Target, holo-[acyl-carrier-protein] synthase from bacteria: MVGVDLVEVGRIRDVASRFGDRFLKRVFTRRELEYCTGRRDPYPHLAARWAAKEAFVKALGAGFGRGIKWKDVELLPGGDRPYLVLSGRASELLGEGRAEVSISHTDSYAVAVVVIFPR

Starting nanobody (VHH): QVQLQESGGGLVQAGGSLRLSCAASGNILIVFTMGWYRQAPGKEREFVASITLLGSTNYADSVKGRFTISRDNAKNTVYLQMNSLKPEDTAVYYCAVDVSLDDDYIEDFDYWGQGTQVTVSS

Numbering runs sequentially along each chain, with no antibody scheme. The site is largely helical, with a nonpolar patch around target L24, L33, P42, Y43 and L46, and charged groups at target D21, K25, R30 and K71. All structures and binding outcomes here are computed, not measured. Every substitution is in the binder and is compared with the reference, the best design so far.

## Round 1

L53H, D98M and Y105F replace a leucine against target L24 and T37, an aspartate paired with target K25, and a tyrosine hydrogen-bonded to the backbone of target F28, T29 and R30. The prediction reads as a large loss in affinity. No reliable pose emerges, perhaps because nonpolar packing, a charge and a hydroxyl are disturbed together.

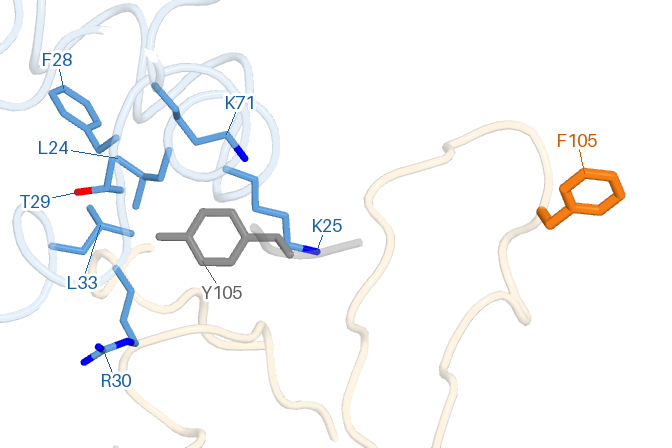
Y105F laid onto the earlier pose near target F28, T29 and R30, with the old side chain gray, the new one orange and target residues blue. These views use one predicted model apiece and draw its polar contacts as dashes; the text goes by what most predictions agree on, which may be fewer bonds.

## Round 2

I30V trims a CDR1 residue touching target L33, while V31I and L101D alter positions with no steady contact. After these substitutions, predicted affinity is higher, and all three enter the reference. In a shifted pose, V30 reaches target R30, L33 and E34, and D101 forms a salt bridge to target R30 and a backbone hydrogen bond with target K71. The charge pairing plausibly helps, though it is not tested alone.

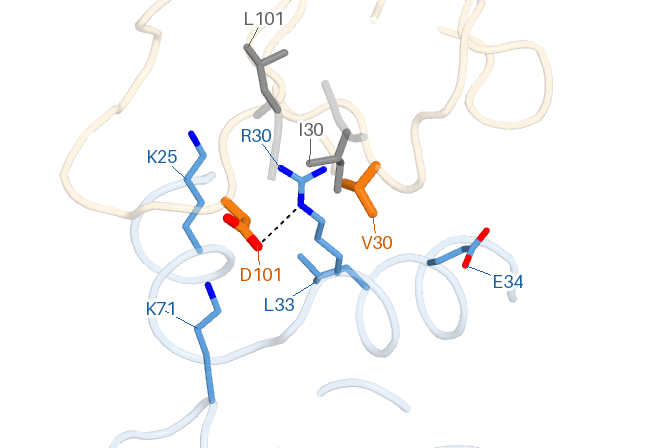
I30V and L101D with target R30, L33, E34 and K71.

## Round 3

T33K, S100P and I106P change residues that hydrogen-bond to target D21, make a backbone bond with target K25, and rest on target R22 and K25, respectively. The set is predicted to be unfavorable. K33 keeps only the backbone bond, both prolines merely graze the target, and D101 loses its salt bridge. Two prolines may constrain CDR3 awkwardly.

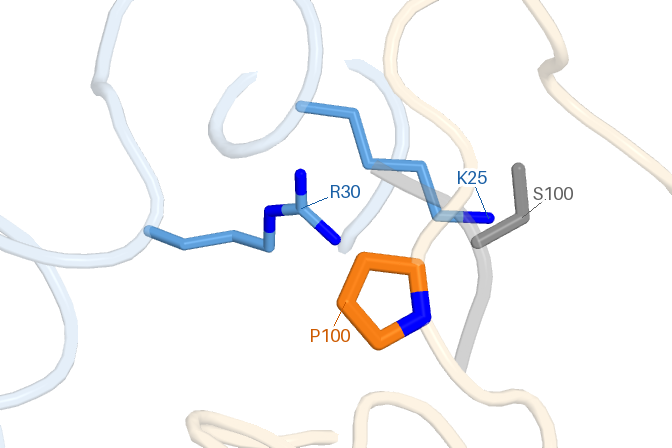
S100P beside target K25 and R30.

## Round 4

L53F and L54K replace the CDR2 leucines covering target L24, T37, P42 and Y43, and V99E changes a residue with a backbone bond to target R30. Modelled affinity worsens sharply. No pose is dependable, and placing lysine's charge in a nonpolar patch is one likely cost.

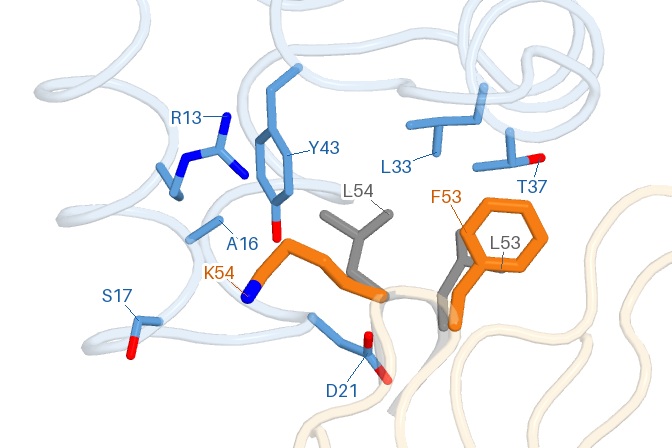
L54K and L53F laid onto the earlier pose near target D21, L33, T37 and Y43.

## Round 5

F32E removes a ring lying on target D21, K25 and L33, T52I alters another contact with target D21, and L53I reshapes the leucine on target L24 and T37. With these introduced, we expect much looser binding. The model cannot place the binder with confidence. Glutamate may both forfeit the ring's packing and repel target D21.

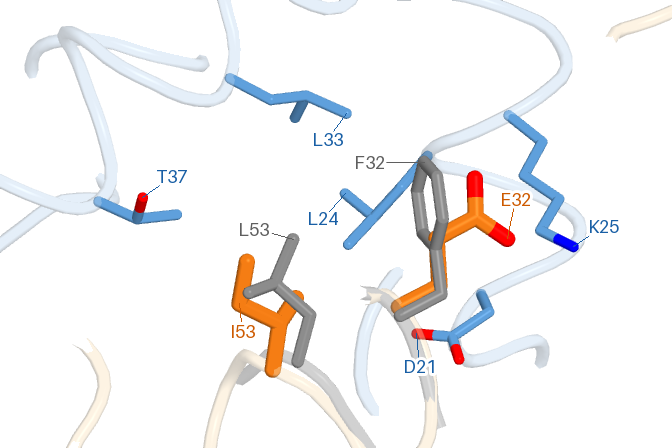
L53I and F32E laid onto the earlier pose near target D21, L24, K25 and L33.

## Round 6

T33K changes the threonine bonded to target D21, and D110L a residue with no steady contact. The prediction points to a loss in affinity. K33 gives up the side-chain hydrogen bond without gaining a salt bridge, and D101 loses its bond to target K71. L110 stays clear of the target, so any effect it has is probably indirect.

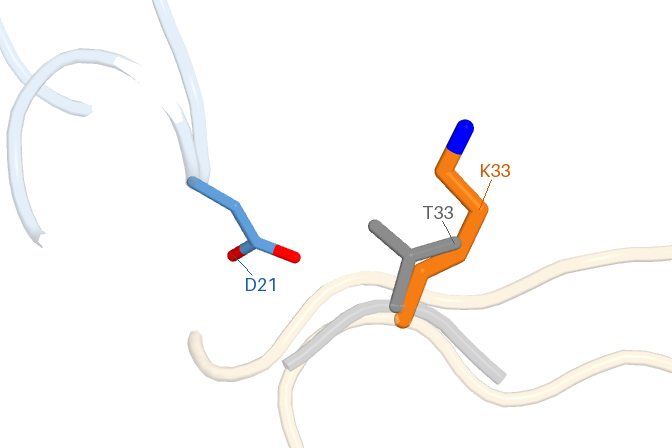
T33K beside target D21.

## Round 7

V30W enlarges the valine on target R30, L33 and E34, T52Y enlarges the threonine on target D21, and L54V shortens the leucine on target L24, P42 and Y43. Afterward, computed affinity is far lower. The pose is uncertain, but the rings may crowd the interface while valine underfills the patch.

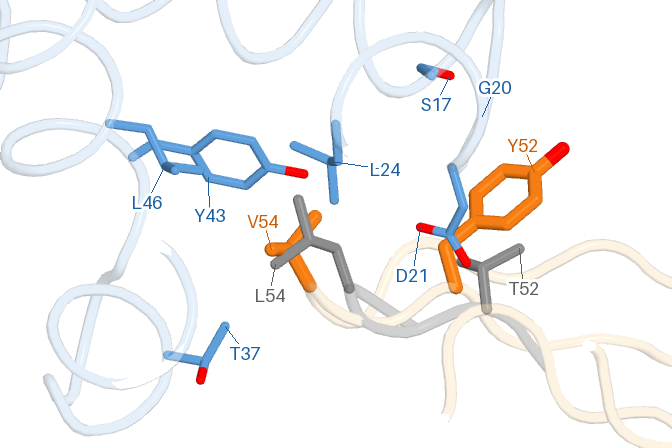
L54V and T52Y near target D21, L24, Y43 and L46.

## Round 8

S100P and Y105K replace residues making backbone bonds with target K25, alongside D110L at a position without steady contact. The combination is predicted to be favorable and becomes the reference. P100 and K105 only brush the target, but L53 gains target L33 and L54 regains target L46. D101 trades its salt bridge for a backbone bond with target R30. A reshaped CDR3 may let CDR2 seat better.

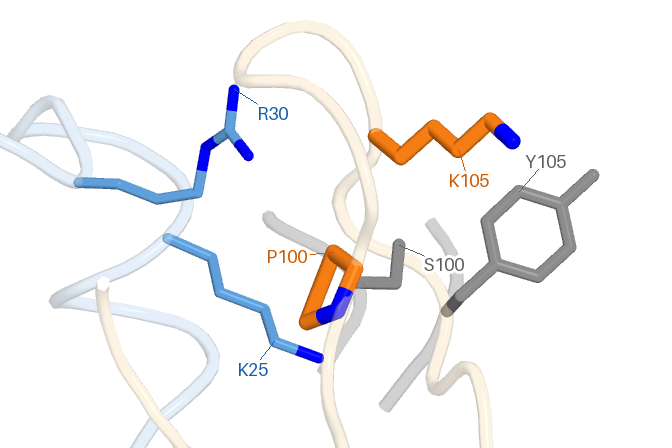
S100P and Y105K with target K25 and R30.

## Round 9

T52D and D104A alter light contacts with target D21 and K71, and I106A shortens a residue with a backbone bond to target K25. Predicted affinity drops steeply. The binder adopts a different pose, with D52 against target W50 and near the like charges of target D5 and E54. Repulsion from target D21 may disfavor the original placement.

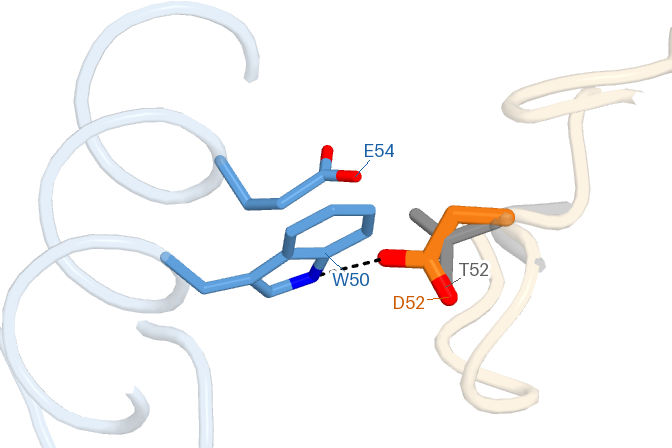
T52D near target W50 and E54, with the old binder laid onto the new pose.

## Round 10

T33K and I106P change the residues hydrogen-bonded to target D21 and K25. If we introduce both, the model gives looser binding. K33 again keeps only its backbone bond, P106 loses contact, and D103 loses part of its hold on target T29 and R30. Proline, which is rigid and lacks an amide hydrogen, may suit position 106 poorly.

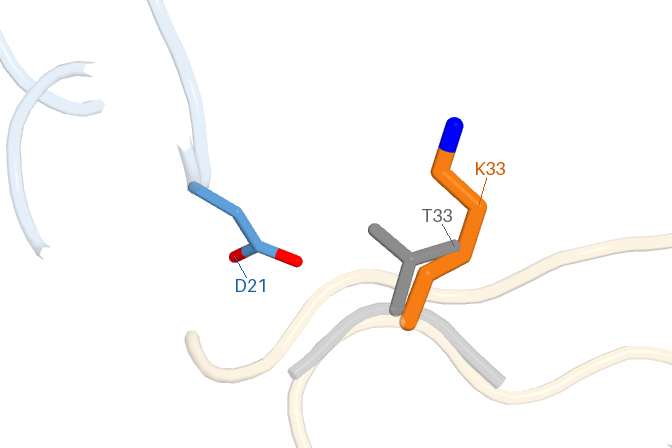
T33K with target D21.

## Round 11

L53G strips the side chain lying on target L24, L33 and T37, and D98E lengthens the aspartate paired with target K25. The likely result, as modelled, is a large loss in affinity. No credible pose is found. Glycine presumably leaves a gap, and glutamate could misplace the charge near target D21.

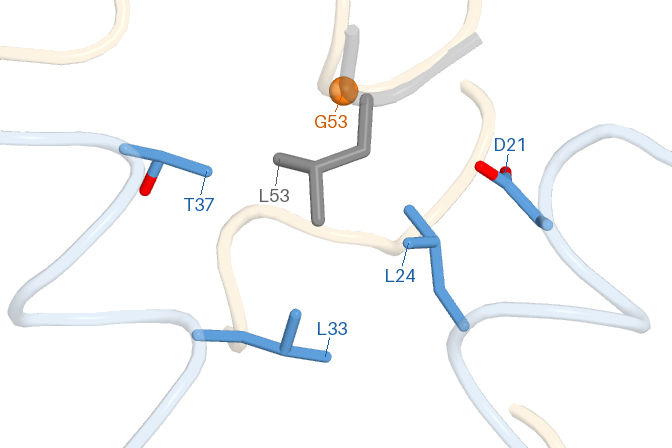
L53G laid onto the earlier pose near target D21, L24, L33 and T37.

## Round 12

V30W, L54F and P100W put rings in place of the valine on target R30, L33 and E34, the leucine in the nonpolar patch, and the proline grazing target K25 and R30. Predicted affinity afterward is much lower. W30 adds target T37, F54 adds target L33 and T37, and W100 rests on target K71. However, L29, L53 and D101 each lose a contact, suggesting that the bulk displaces other interactions.

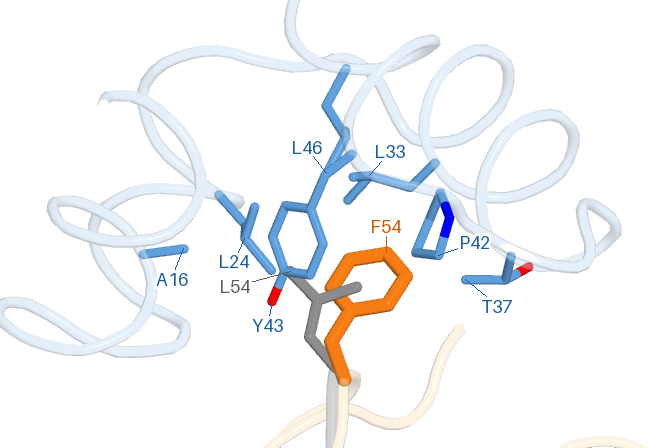
L54F among target L24, L33, T37, P42, Y43 and L46.

## Round 13

D103I replaces an aspartate that packs on target T29, pairs with target R30 and hydrogen-bonds with target R30 and K71. D104N neutralizes its neighbor, which skims target K71. The pair is computed to be strongly unfavorable. Neither new residue holds a contact, and D101 and I106 lose backbone bonds, consistent with D103 anchoring the loop.

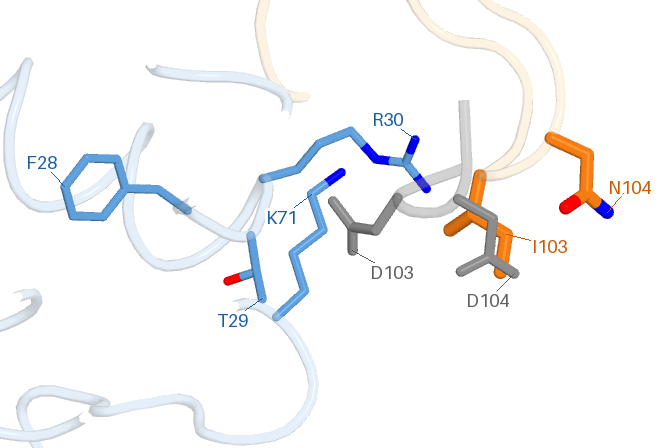
D103I and D104N near target T29, R30 and K71.

## Round 14

F32L shrinks the ring on target D21, K25 and L33, and D102Y replaces an aspartate at the fringe of target R30. Modelled affinity worsens greatly. With no trustworthy pose, the cause is unclear, though lost aromatic packing and lost negative charge are both candidates.

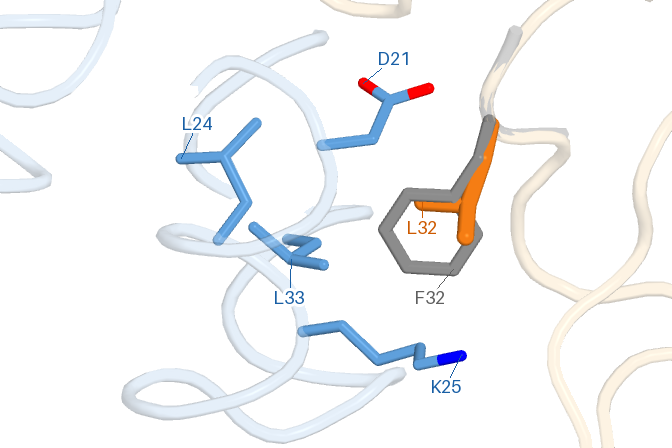
F32L near target D21, L24, K25 and L33.

## Round 15

P100Q and K105E alter glancing contacts with target K25, R30 and K71, while D108Q neutralizes a salt-bridge partner of target K25. With these in place, we expect far looser binding. Q100 and E105 remain peripheral, Q108 only packs against target K25, and D103 loses some contacts. The missing charge pair probably contributes.

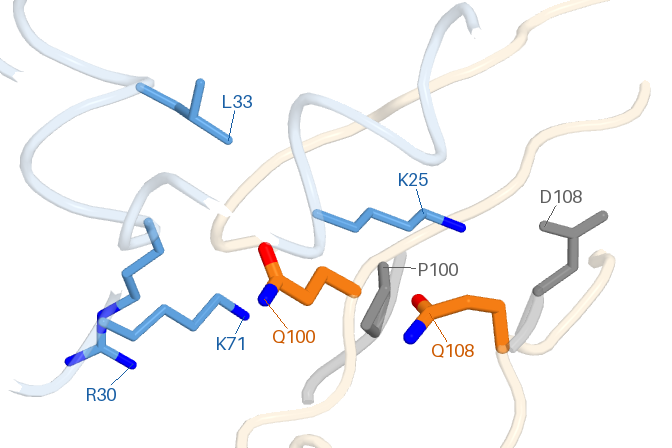
P100Q and D108Q with target K25, R30 and K71.

## Round 16

T33K changes the threonine bonded to target D21, and F109T a residue with no steady contact. The prediction reads as a gain in affinity, and both substitutions are kept. K33 retains just its backbone bond, T109 stays off the target, and I106 gains packing on target R26. These contacts do not readily explain the gain. T33K also appears in three variants predicted to bind less well, so its value may depend on its partners.

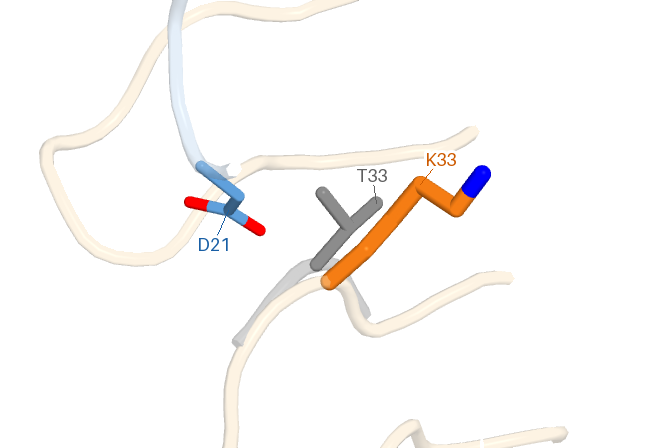
T33K next to target D21.

## What the predictions favor

The best design overall comes from round 16. It carries I30V, V31I, T33K, S100P, L101D, Y105K, F109T and D110L, has a confidently modelled interface, and is predicted to bind far better than the start.

Final nanobody: QVQLQESGGGLVQAGGSLRLSCAASGNILVIFKMGWYRQAPGKEREFVASITLLGSTNYADSVKGRFTISRDNAKNTVYLQMNSLKPEDTAVYYCAVDVPDDDDKIEDTLYWGQGTQVTVSS

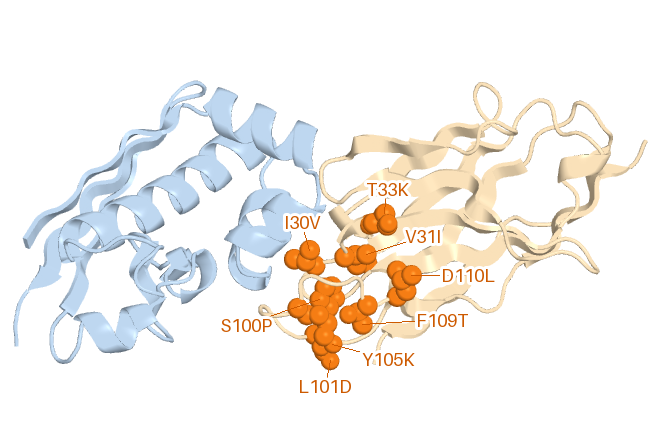
The final complex, with the target pale blue, the binder pale orange and side chains that differ from the start as orange spheres.

The predictions favor a nonpolar core of modest size: binder L53 and L54 on the patch around target L24, F32 across target D21, K25 and L33, and V30 beside target L33. Binder positions 33 and 53 hold target D21 through backbone hydrogen bonds, with a small, neutral T52 alongside. In CDR3, they favor aspartates facing basic residues, with D98 and D108 at target K25 and D103 at target R30, while I106 packs on target K25 and R26.

They disfavor sets of substitutions that replace either CDR2 leucine or F32, put tryptophan at binder position 30 or proline at 106, bring acids close to target D21, or remove the salt-bridging aspartates. Because substitutions always come in groups, each of these single-position preferences is an inference.